Fitting a minibinder to a DUF1801 protein

The surface covered by the binder was a patch of strands and loops, with hydrophobic side chains lying beside polar and basic ones. It belonged to a DUF1801 domain-containing protein from Acholeplasmataceae.

The target sequence: MNEEIEVKLSKYNNGVKDLFLKIRKIIYETNLQIDERIWASIPSFYYGNKFIRIIPFKDYVNIEAKLISEYTKELIGYKITPKGMLRLEINQDVPGDLLGIIFKQSLTE

The starting binder, 80 residues long: EEEEEEEEEEEEEEEERLRRRYERIQKRLYRRARRRGDREAIEELVQLYEWAQDEPAEDMVMLLEALAEELEERRARRRQ

A model of the two together, with the target as the first chain:
Amino acid sequence: MNEEIEVKLSKYNNGVKDLFLKIRKIIYETNLQIDERIWASIPSFYYGNKFIRIIPFKDYVNIEAKLISEYTKELIGYKITPKGMLRLEINQDVPGDLLGIIFKQSLTE
Amino acid sequence: EEEEEEEEEEEEEEEERLRRRYERIQKRLYRRARRRGDREAIEELVQLYEWAQDEPAEDMVMLLEALAEELEERRARRRQ
């Protein structure tokens, strides 16, 4: 994992860090050649000019990926922010299979 | 009796104080980025400002301050 990302995560509680790592794992399970960078001080995962961002907050994360808004029906029960990001809270189940589909499509379409 | 009103007023003042802090930092960084022609920084600052409309001020100040540090690091690397 990118060292700058490790340093930034170090100030977050373990629940947020664990949630971040679960989501990061799903990104890598796409089997795409991912370039981990910081953008706007936010962990970002690039495939060419396409990206996924995981924005950590005190007790939750927001996930930015292009096609999240296309899956609002499948994401019933989860919060999608006004800006189209998926919000996941520490105690919430991560929809890993669905996110794998969304992430692969967001990075390649 | 009036403790609940004072507590609500204190919370509103703190949120407003944090939003003013956000605006001051944003304005400073944006002017600097414009002066330097730093398109990447401008895009980053605009995006955070848009998200700030939907997220608590405390969280957004934390993100903006982290971006300020990152921009300083980028500048230091470019001077080398």

The binder lay against the target with its second and third helices and the loop between them. Each mutant was built on the baseline, the best design up to that point, and compared with it. All the structures and shifts in binding described here came from computation, not experiment.

1. E43L with L48W was predicted to impair binding. In helix 2, Glu43 had grazed the target's Trp39, and Leu48 its Ala40 and Ile42. Leu43 found no lasting partner, while Trp48 rested on Ala40. The binder's Asp54 lost its salt bridge to target Lys83, perhaps because the added bulk shifted the helix.

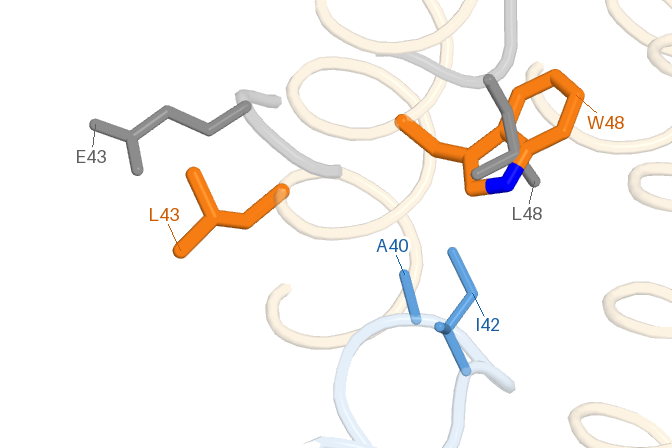
L48W and E43L near Ala40 and Ile42, with old side chains gray, new ones orange and target residues blue. The close-ups each come from a single predicted structure, whose polar contacts are dashed; some don't hold up in repeat predictions, and the text doesn't count them.

2. With E55W, the modelled interface deteriorated. Glu55, in the binder's loop, had hydrogen-bonded to the target's Tyr60 and Asn62 and formed a salt bridge with Arg87. Tryptophan kept the contact with target Phe57 and added Ile55 and Met85, but this packing apparently could not replace the polar network.

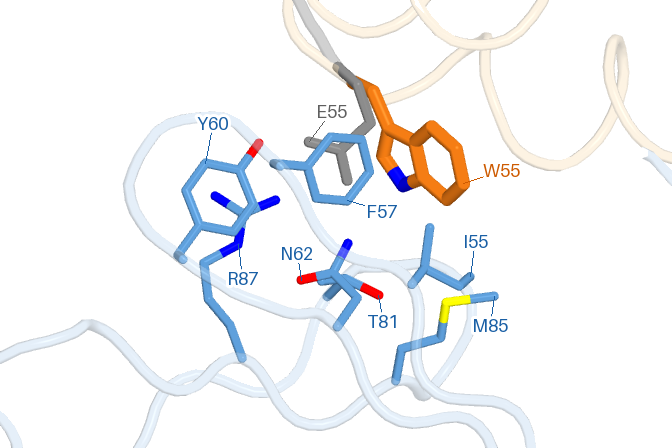
E55W among the target's Ile55, Phe57, Tyr60, Asn62, Met85 and Arg87.

3. E55K was far less likely to bind, by the model. The mutant could not be placed reliably on the target. A positive charge where glutamate had paired with target Arg87 would plausibly turn attraction into repulsion.

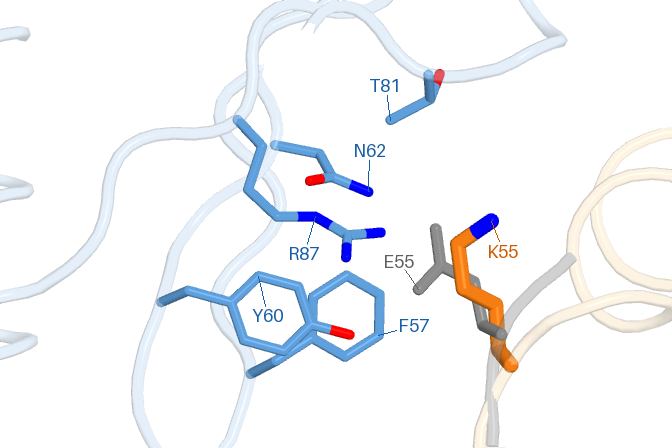
E55K overlaid on the baseline's pose, near the target's Tyr60, Asn62 and Arg87.

4. E44R was expected to reduce affinity. In helix 2, Glu44 had lain against the target's Trp39 and Ala40 and hydrogen-bonded to the Ala40 backbone. Arginine touched only Trp39, suggesting that the long, positive side chain fitted this spot less well.

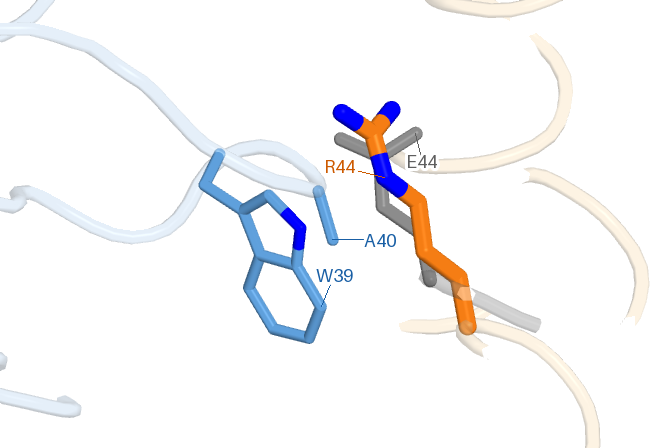
E44R beside the target's Trp39 and Ala40.

5. E44Q with E50W was predicted to improve binding, and became the baseline. Gln44 still packed on the target's Trp39 and Ala40, though without the hydrogen bond. Trp50 kept its backbone hydrogen bond to target Lys83 and also packed against it, as aromatic rings often do along a lysine's carbon chain. Either mutation could have supplied the gain.

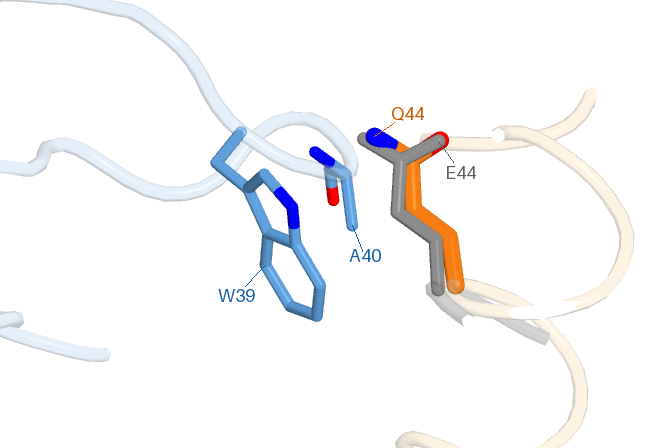
E44Q beside the target's Trp39 and Ala40.

6. For E11P with W51E, the modelled interface deteriorated sharply. Position 11 made no stable target contact before or after, although proline could disturb helix 1. Trp51 had covered the target's Ile42, Ile55, Met85 and Lys83. Glutamate lost Lys83 and paired with target Arg53, but sat near the like-charged Glu64. A charge probably suited this largely hydrophobic patch poorly.

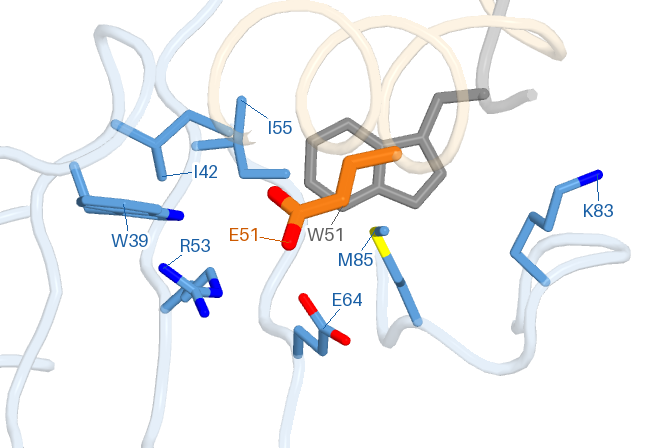
W51E among the target's Ile42, Arg53, Ile55, Glu64, Lys83 and Met85.

7. Q44F with E55R was expected to reduce affinity greatly. No dependable pose emerged, so the new contacts were unknown. Phenylalanine replaced the glutamine on target Trp39 and Ala40, and arginine removed the acidic partner of target Arg87. Given E55K, the charge reversal may have been enough.

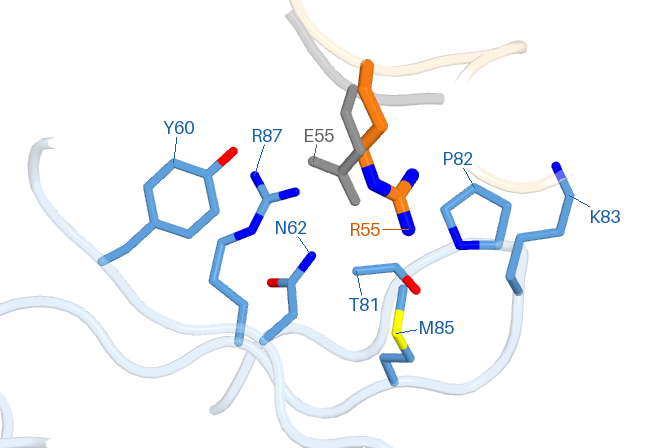
E55R overlaid on the baseline's pose, near the target's Tyr60, Asn62 and Arg87.

8. D54Y with E70Y left predicted binding about the same, and the baseline stayed. Tyr54 still touched target Lys83 but gave up the salt bridge and the contact with Pro82. In helix 3, Tyr70 traded hydrogen bonds to target Ser41 for packing on Ile38 and Ser41. Gains and losses may have cancelled.

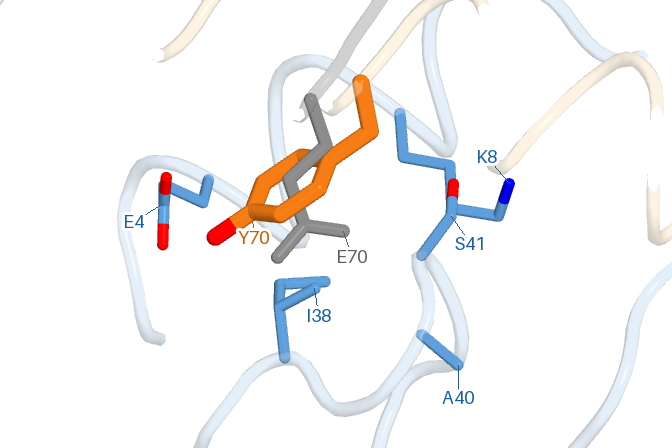
E70Y near the target's Ile38, Ala40 and Ser41.

9. D59N with L63F was less likely to bind, by the model. In helix 3, Asn59 stayed on target Phe57 but lost aspartate's packing and hydrogen bond with Tyr60. Phe63 covered the target's Ile42, Ile55 and Phe57 just as leucine had, adding a backbone hydrogen bond to Ser41. Losing Tyr60 was one plausible cost.

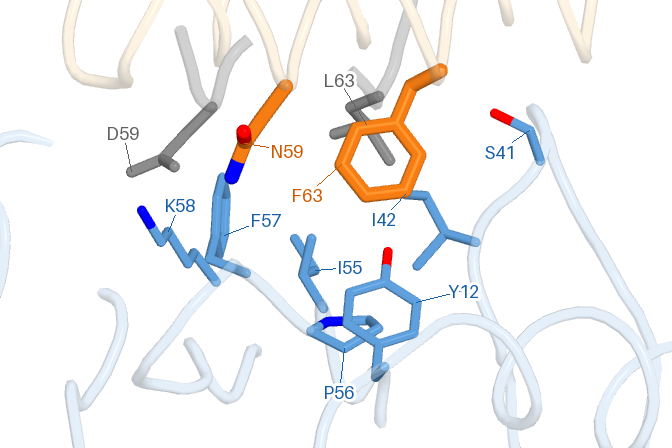
L63F and D59N near the target's Ser41, Ile42, Ile55 and Phe57.

10. A66L with E70M was predicted to impair binding. Leu66 reached the target's Lys11 and Tyr12, and Met70 lay on Ala40 and Ser41, but both helix 3 positions lost their hydrogen bonds to Ser41. The new hydrophobic contacts seemed insufficient compensation.

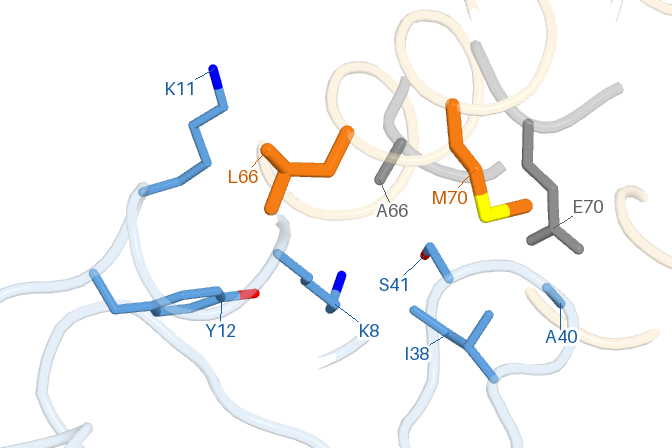
E70M and A66L near the target's Lys11, Tyr12, Ala40 and Ser41.

11. D59S was expected to enhance affinity, and was carried forward. Serine kept the contact with target Phe57 and the hydrogen bond to Tyr60, while no longer packing against Tyr60. The binder's Asp54 gained hydrogen bonds to the target's Lys83 and Arg87, so the smaller side chain may have let this region settle more closely.

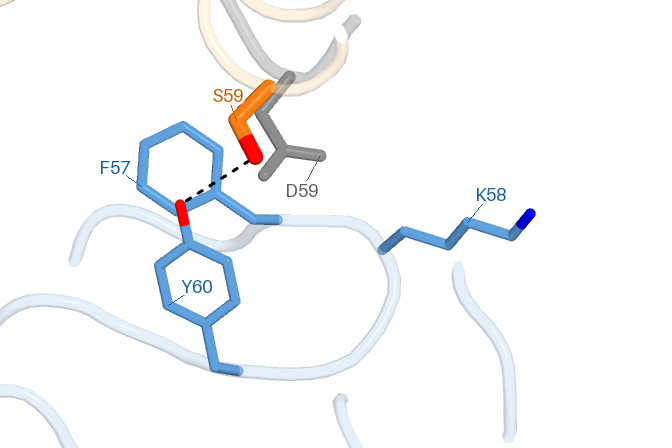
D59S beside the target's Phe57, Lys58 and Tyr60.

12. E55S with S59T made the mutant much less likely to bind, by the model. Both new residues touched only target Phe57. Ser55, short and uncharged, lost glutamate's links to the target's Tyr60, Asn62 and Arg87, and Thr59 lost the other hydrogen bond to Tyr60. Stripping this polar cluster probably explained the drop.

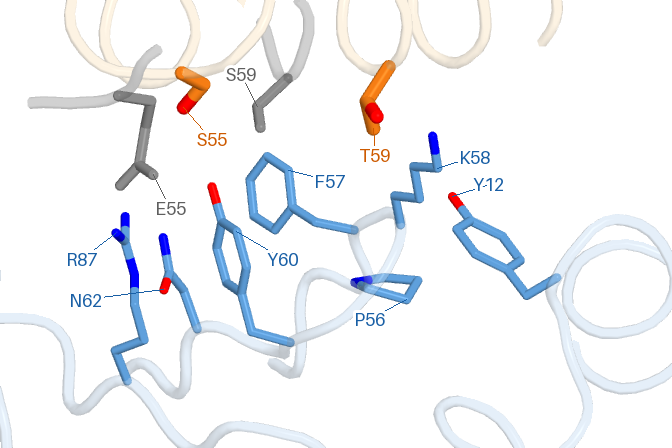
E55S and S59T near the target's Phe57, Tyr60, Asn62 and Arg87.

13. E55Q with A66R was predicted to impair binding severely. Gln55 hydrogen-bonded to the target's Asn62 and Arg87, but lacked the salt bridge and the contacts with Tyr60 and Phe57. Arg66 gained a hydrogen bond to target Tyr12 while bringing positive charge close to Lys11. Either change in charge could have been costly.

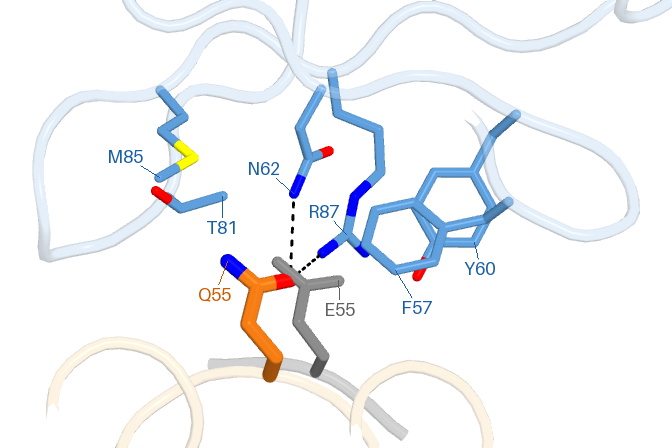
E55Q near the target's Phe57, Tyr60, Asn62 and Arg87.

14. The modelled interface improved with E55D and A66N, which entered the baseline together. The shorter Asp55 let go of target Phe57 but preserved the bonds to Tyr60, Asn62 and Arg87. Asn66 exchanged alanine's backbone hydrogen bond to target Ser41 for a hydrogen bond to Tyr12, without adding charge near Lys11. Their separate contributions remained unknown.

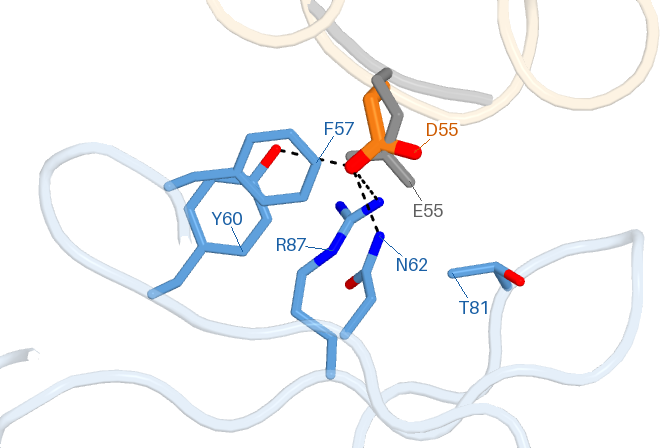
E55D near the target's Phe57, Tyr60, Asn62 and Arg87.

15. M62F with L67F was expected to reduce affinity. Phe62 kept methionine's contacts with the target's Tyr12 and Phe57 and added Lys58, while Phe67 stayed on Ala40. The binder's Glu70 stopped packing on target Ala40 and Ser41, hinting that the rigid rings displaced helix 3.

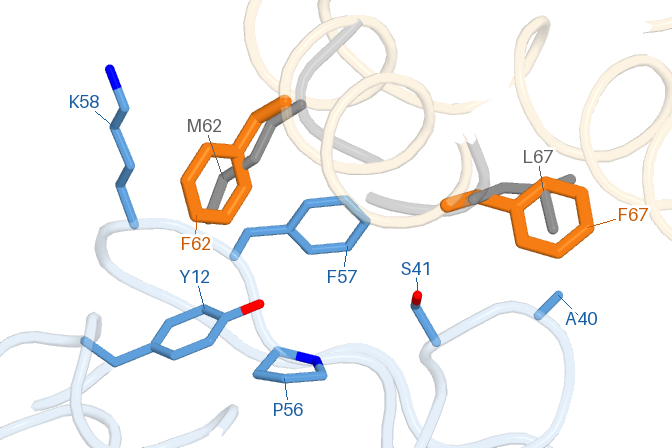
M62F and L67F near the target's Tyr12, Ala40, Phe57 and Lys58.

16. With D54E and S59H, the modelled interface deteriorated markedly. Glu54 kept its bonds to target Lys83 but lost Thr81 and Arg87. His59 retained the hydrogen bond to target Tyr60 and packed on Phe57, Lys58 and Tyr60, yet the binder's Asn66 parted from target Tyr12. The larger side chains may have disturbed a close fit.

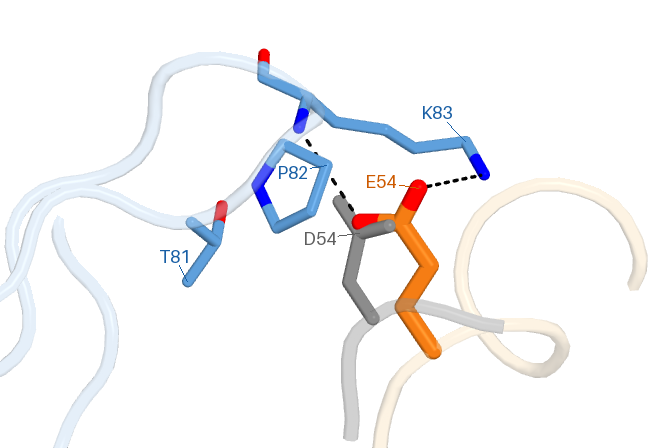
D54E beside the target's Thr81, Pro82 and Lys83.

17. M60Y was predicted to impair binding greatly. The methionine in helix 3 had no persistent target contact, whereas tyrosine reached target Phe57. Meanwhile, the binder's Ser59 lost its hydrogen bond to the target's Tyr60, and Leu63 lost target Ile55. Crowding was possible, though the contacts did not fully explain so large a drop.

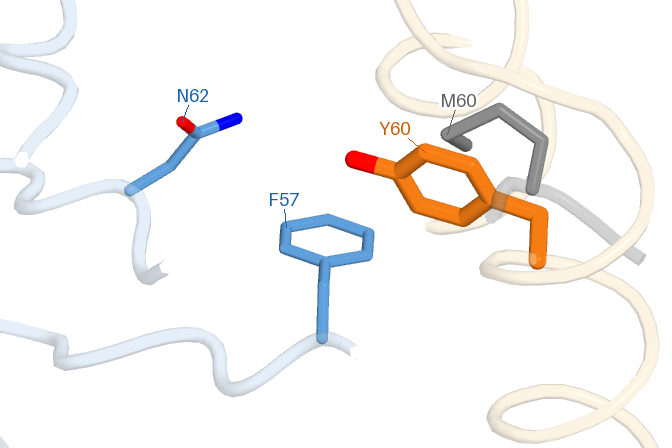
M60Y near the target's Phe57 and Asn62.

The best design was mutant 14, carrying E44Q, E50W, E55D, D59S and A66N. Its interface was modelled with confidence, and it was predicted to bind far better than the starting design.

Its sequence: EEEEEEEEEEEEEEEERLRRRYERIQKRLYRRARRRGDREAIEQLVQLYWWAQDDPAESMVMLLENLAEELEERRARRRQ

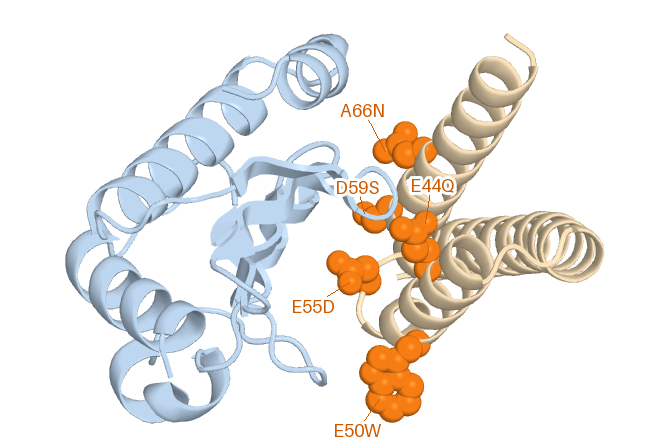
The final complex, with the target pale blue, the binder pale orange and the side chains that differ from the start as orange spheres.

What did this target want? The predictions favored, most clearly, an acid at binder position 55, facing the target's Arg87, Tyr60 and Asn62. They also favored keeping the hydrophobic center, with binder Trp51 and Leu63 over target Ile42 and Ile55, and Met62 and Leu67 alongside. At position 59, the preference was for a small serine bonded to target Tyr60. The best design also had Gln44 on target Trp39, Trp50 and Asp54 on Lys83, and a neutral, polar Asn66 at Tyr12, though none of these was isolated as the cause of a gain.

The predictions argued against a neutral or positive residue at binder position 55, arginine at 44 and tyrosine at 60. From paired mutations, they more tentatively discouraged charge at 51, positive charge at 66 and larger rings at 48, 62, 63 and 67. Extra packing tended not to pay when it came at the expense of the polar contacts.